Shaping a minibinder against YdaF

The surface that this minibinder covered on YdaF, a putative ribosomal N-acetyltransferase, was mostly helical, with greasy side chains among polar and charged ones, plus neighboring loops and a bit of strand. All structures and outcomes here were computed rather than measured, and real binding may differ.

Target sequence: MHQLLELETTRFTLRKIEDRDLETLHSYWSDEAVTKYMNATFKSMEQTRQMVDILNILPEIGEGRRWVIVEKANGVVVGSCGYHNLKVEHRRAEVGFELGREHWGRGIMQEVMHRIIRHCFEDLNLNRIEAFVTAGNHRSLKALEKLGFKQEGVLRKYEFIRTDFHDQVILSLLRSDWGNNCCWNFQ

Starting binder, 86 residues: MTVEELEREVDLFIRAVDKAEEDPDFNRQWWFYYSAWILLKILEFVRDPSVSEEDKERLRRKAESLRKYYPVFGEEFEEQLEKIFQ

This is the structural model for those sequences.
Amino acid sequence: MHQLLELETTRFTLRKIEDRDLETLHSYWSDEAVTKYMNATFKSMEQTRQMVDILNILPEIGEGRRWVIVEKANGVVVGSCGYHNLKVEHRRAEVGFELGREHWGRGIMQEVMHRIIRHCFEDLNLNRIEAFVTAGNHRSLKALEKLGFKQEGVLRKYEFIRTDFHDQVILSLLRSDWGNNCCWNFQ
Amino acid sequence: MTVEELEREVDLFIRAVDKAEEDPDFNRQWWFYYSAWILLKILEFVRDPSVSEEDKERLRRKAESLRKYYPVFGEEFEEQLEKIFQ
């Protein structure tokens, strides 16, 4: 459904990245605490603009979509999230997210990623959602496991980050896990 | 978008990716997405019957310069780019 340009949760609106978001996103993407386990820390506004342009291209090439996460109560952009590497013929995609450091510990990622996952399974009719997490990023690993993702393995020394090679943990969530998750039926 | 605008986008892409490759934090997959968008736009023009054969040939010549990225982006990029010359 090409209509789902915006998504909603209780506390947040997920919308397209716009030029007005660049300074806020740059403050997050240049923060070494936020980017510790990401492939890059951005050093200039030009790098941030290039990434935003690439992220906004994803829907046009059928590879994904990235949203900014906007808190309804105050209009603050708290991070970004979405999916990419969409393989329609295999009904799978990869998800990714980050939050500004001051927004951690508020249950935001659980709330927002639950909505993204629902969109992937219900609107995009996917069968498999993947995530790749640098080993040692325990916050992201715990967040994904709480959402029902299962670790499938470790890709040894898979990615060169800054000055060293790092293991990547691959996790997945299946449509059948989502639809038949008895653990989520307890309120 | 005009042919001239698309030619400028290709030139901007080449400059941007060549500069980005100098960065040790170069992320090939994100630049592959940008390349896929460039190739999609070129292919749309080349296959559009309302676009002149002269303009299609201009775009094919511009696309020749993208072949240098075969070792950068790999097989999927090669397959997409070679469609432009078919």

Each design was made from, and compared with, the best binder so far, called the template.

With A16S and Y34W in the binder, the predicted binding verdict was much worse. A16, on helix 1, had grazed target Q50, and Y34, on helix 2, had rested against target I54. The new binder could not be placed reliably, leaving no contacts to explain the loss.

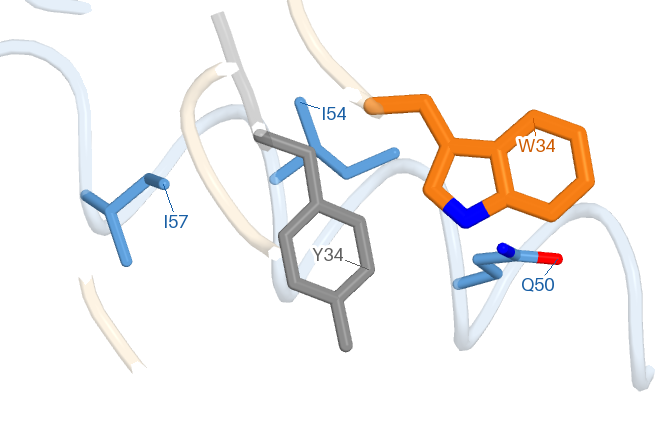
Y34W with target Q50, I54 and I57, showing the old side chain in gray, the new in orange and the target's residues in blue. Only one of the repeated predictions is pictured each time, with dashes for its possible hydrogen bonds; the description keeps to bonds found in a majority of the models.

Upon D25S, A36M and K41E, the complex was predicted to form less readily. Binder loop residue 25 left target A40 and only brushed N39, while M36 lay against target I61 as alanine had. On helix 2, K41E replaced a salt bridge to target E60 with a pairing of negative charges, a plausible contributor.

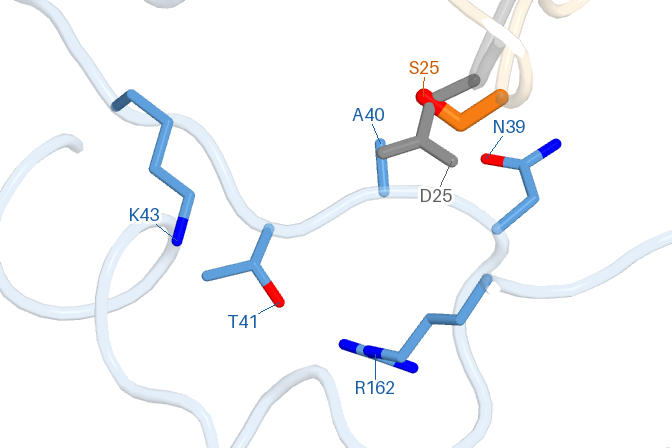
D25S with target N39, A40 and R162.

Swapped into the template, A16S, N27Q and S35A boosted predicted binding. Position 16 still grazed target Q50, and 35 still had no lasting contact. The longer Q27 settled against target N39 and A40, where asparagine had only skimmed N39, and binder D25 gained contact with target R162. A snugger loop may explain the gain. All three changes entered the template.

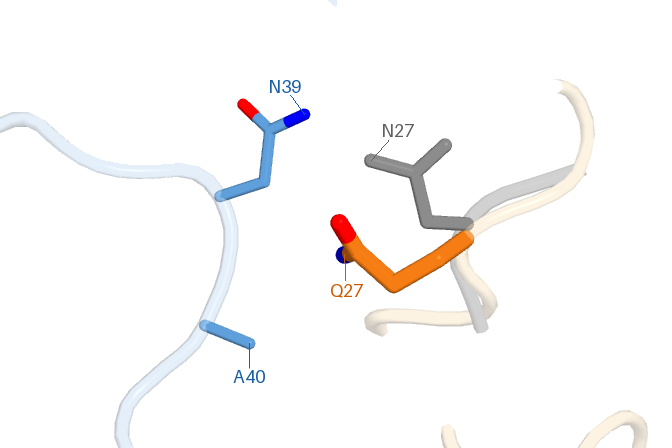
N27Q with target N39 and A40.

Introducing K19Y, D25S and Q27Y gave a steep decline in predicted binding. D25 had touched target A40 and held R162 through a salt bridge and a backbone hydrogen bond, whereas the uncharged serine merely brushed target N39. Neither tyrosine found a steady partner, so position 19 lost its light touch on target E46, and 27 its hold on the target loop.

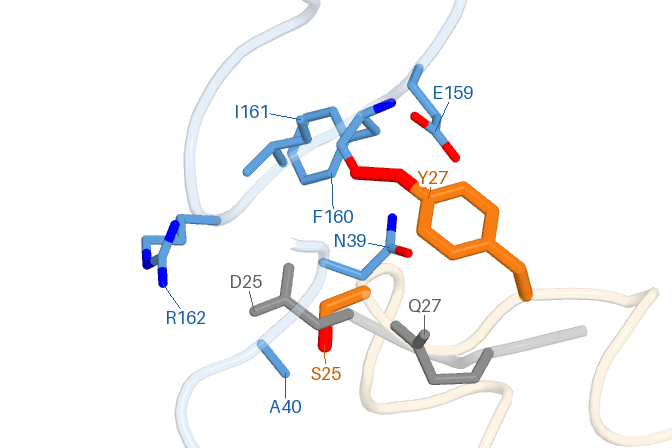
D25S and Q27Y with target N39, A40 and R162.

The binder was altered by K19R, D25A and W30K. Its modelled grip loosened greatly, and no reliable placement emerged. W30, on helix 2, had nestled among target M51, I54, L55, L58 and H84, a largely greasy patch that probably suits a charged lysine poorly. D25A also removed the charge that had paired with target R162, so the blame may be shared.

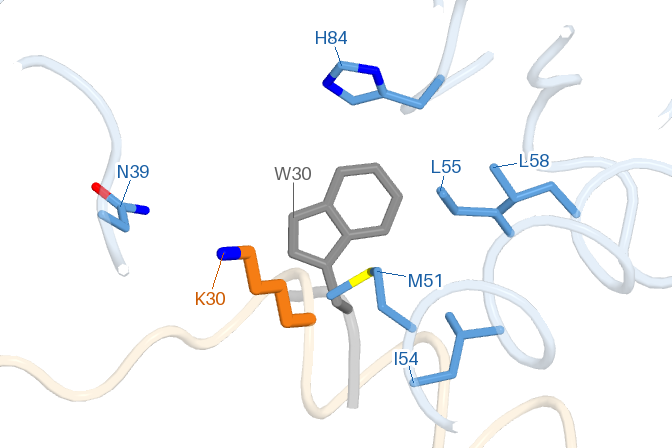
W30K with target M51, I54, L55, L58 and H84.

For L12Y and A36R, the computed verdict was improved binding. Y12 just reached target Q50, where leucine had made no steady contact. A36 had only grazed target I61, but the long, positive arginine formed a salt bridge with target E63, and binder E76 no longer sat near that like charge. Better charge matching probably helped, and both changes were carried forward.

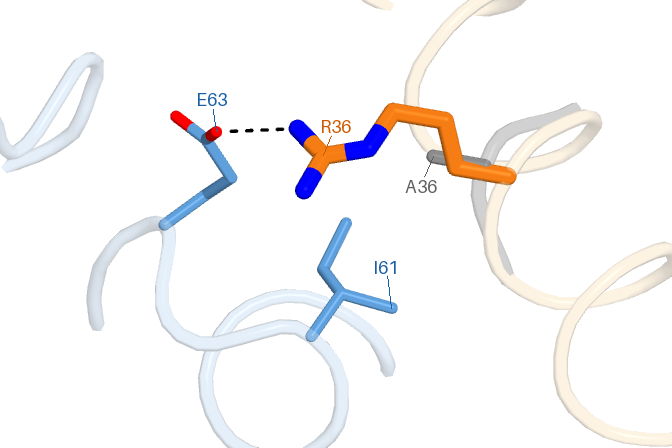
A36R with target I61 and E63.

Upon Y12H, S16L and Y34F, the complex was expected to form far less readily. H12 lost touch with target Q50, which L16 still skimmed. Lacking tyrosine's hydroxyl, F34 kept target I57 but lost I54, and binder W30 slipped off target L58. Thinner coverage of the greasy patch may have mattered.

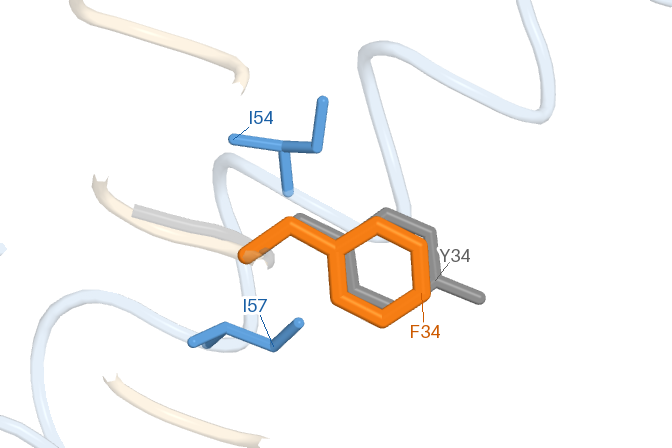
Y34F with target I54 and I57.

Placed in the template, S16Q, D23Y and P24V severely impaired predicted binding. Q16 grazed target Q50 as serine had, but loop positions 23 and 24 gave up faint contacts with target Q47 and F160. Binder K19 also lost the salt bridge it made to target E46 in the template, perhaps because replacing a rigid proline shifted the nearby backbone.

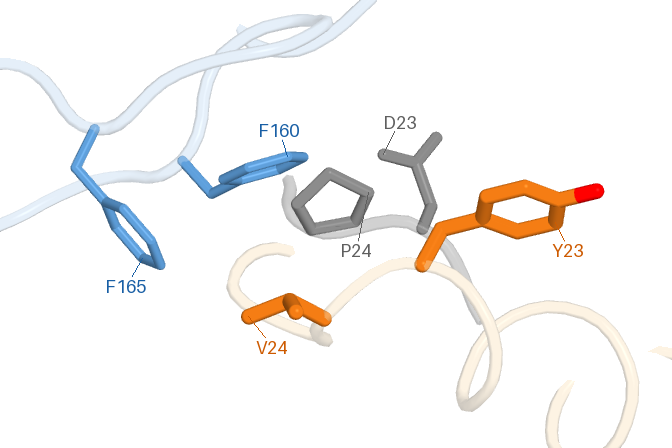
D23Y and P24V with target F160 and F165, the old binder overlaid on the new pose.

Introducing Y12V, R36I and L40A brought a decline in modelled binding. None of these shorter side chains kept a steady contact. The salt bridge from binder R36 to target E63 disappeared, along with light touches from Y12 to target Q50 and from L40 to target E60 and I61.

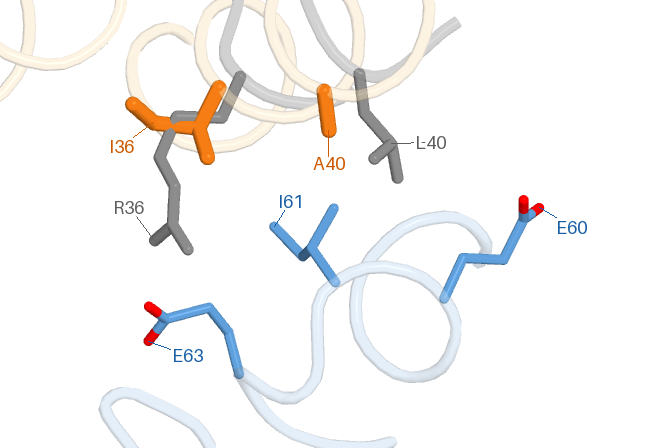
R36I and L40A with target E60, I61 and E63.

The binder received S16A, Q27M and R36L. Its predicted grip stayed about the same. Position 16 still grazed target Q50. In this template Q27 only brushed target N39 and A40, whereas the greasier methionine pressed against both and reached F42 and M51. That may have offset losing the salt bridges from binder positions 36 and 19, and binder E76's return near target E63. The template was retained.

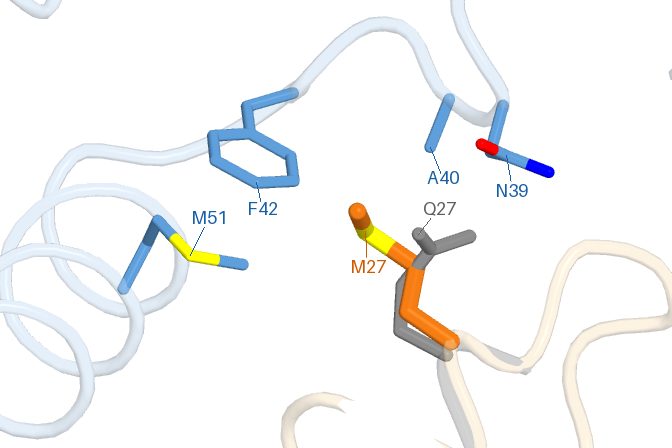
Q27M with target N39, A40, F42 and M51.

The verdict on K19R and W30D was far weaker predicted binding. Although still positive, R19 lost the salt bridge to target E46. D30 kept target M51 and I54 but not L55, L58 or H84. As with lysine earlier, a charged side chain seemed a poor substitute for tryptophan's broad ring, though K19R accompanied both.

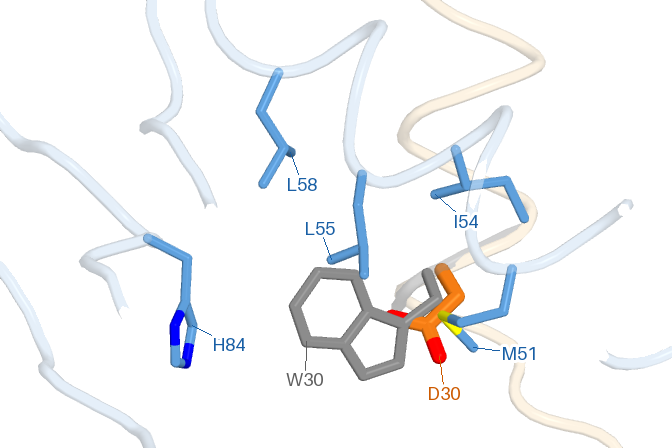
W30D with target M51, I54, L55, L58 and H84.

Upon V17L, Y34W and L40K, the modelled complex formed about as readily, and the template stood. Position 17 stayed out of contact, and 40 still skimmed target E60 and I61. The larger W34 kept target I54 and I57 and added Q50, while binder Y33 gained contact with I54 and binder W31 lost it. Tryptophan could therefore fit at 34, at least in this setting.

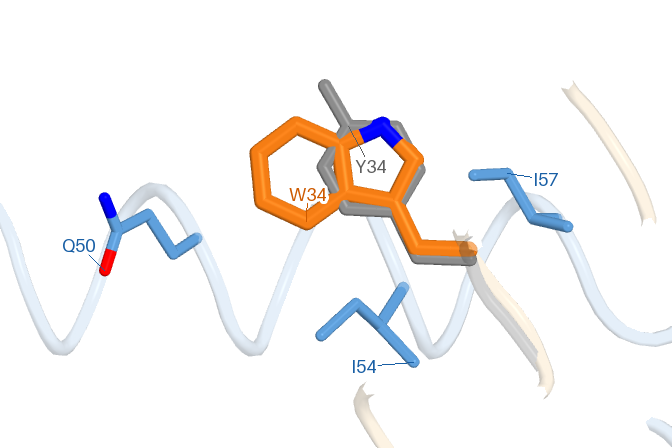
Y34W with target Q50, I54 and I57.

Swapped in together, S16D, K19R and L40Y sharply impaired computed binding. D16 hydrogen bonded to target Q50, which serine had only grazed, but brought negative charge near target E46. R19 preserved the bridge to E46 this time. Y40 lost leucine's light contacts, and binder K41 lost its bridge to target E60, so poorer charge pairing was a likely cause.

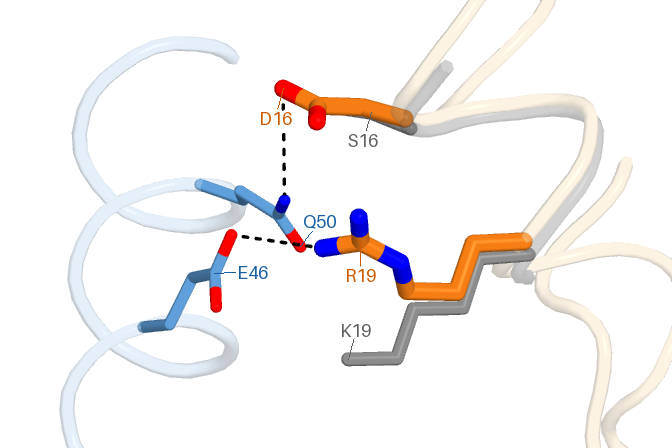
S16D and K19R with target E46 and Q50.

Introducing E9A, R15S and W37Y yielded an improvement in predicted binding, and all three were kept. Positions 9 and 15, on helix 1, had no steady target contact before or after. Y37 covered target I57, E60 and I61 as tryptophan had, minus a hydrogen bond to E60. Binder Y12 gained packing and a hydrogen bond with target D53, while binder W30 lost target L58. These mixed shifts did not clearly explain the gain.

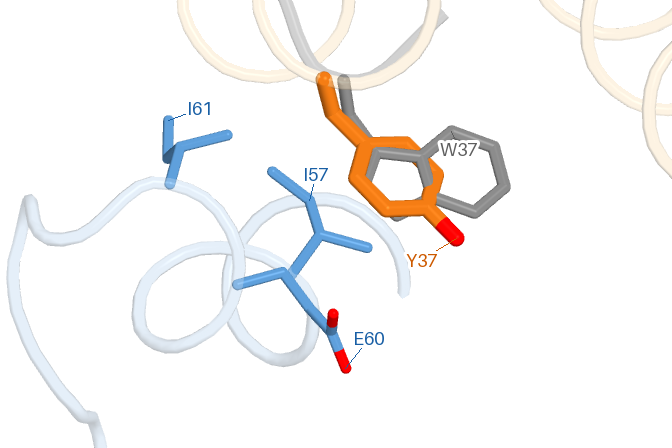
W37Y with target I57, E60 and I61.

The binder was altered by K19L, D23G and D25A. Its expected grip loosened drastically. K19's salt bridge to target E46, D23's hydrogen bond to target Q47 and D25's contact with target A40 all vanished with those charged side chains. New packing between binder F26 and target M51 apparently could not compensate.

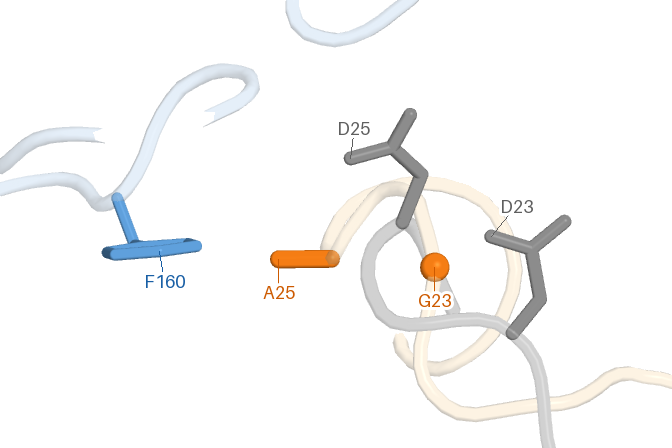
D25A and D23G with target F160, the old binder overlaid on the new pose.

The best design carried E9A, L12Y, R15S, A16S, N27Q, S35A, A36R and W37Y. It was predicted to bind far better than the starting binder, with a confidently modelled interface.

Final sequence: MTVEELERAVDYFISSVDKAEEDPDFQRQWWFYYARYILLKILEFVRDPSVSEEDKERLRRKAESLRKYYPVFGEEFEEQLEKIFQ

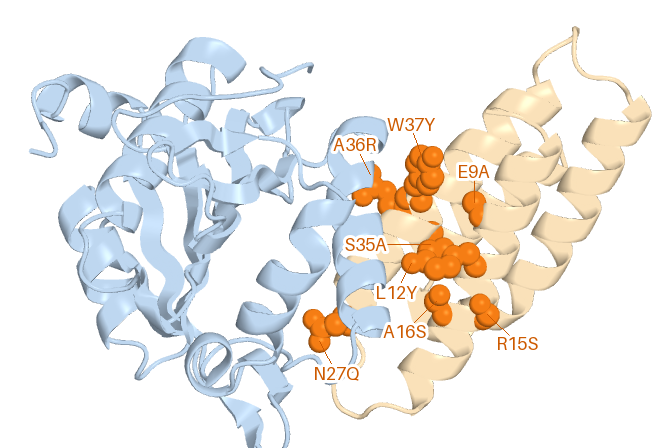
The whole final complex, with the target pale blue, the binder pale orange and side chains that differ from the start as orange spheres.

Against this target, the predictions favored an aromatic face on binder helix 2, with W30, W31, Y33, Y34 and Y37 covering target M51, I54, L55, I57, L58 and I61. Around it they favored positive side chains facing glutamates: binder K19, R36 and K41 opposite target E46, E63 and E60, respectively. Polar binder residues Y12, S16 and D23 supplied hydrogen bonds to target D53, Q50 and Q47, while the binder loop did best with aspartate at 25 and a flexible glutamine or methionine at 27.

The predictions disfavored designs that put charge at binder position 30, placed acids at 16 or 41 near target glutamates, or replaced D23 or D25. Because changes always came in groups, each of these preferences remains an inference.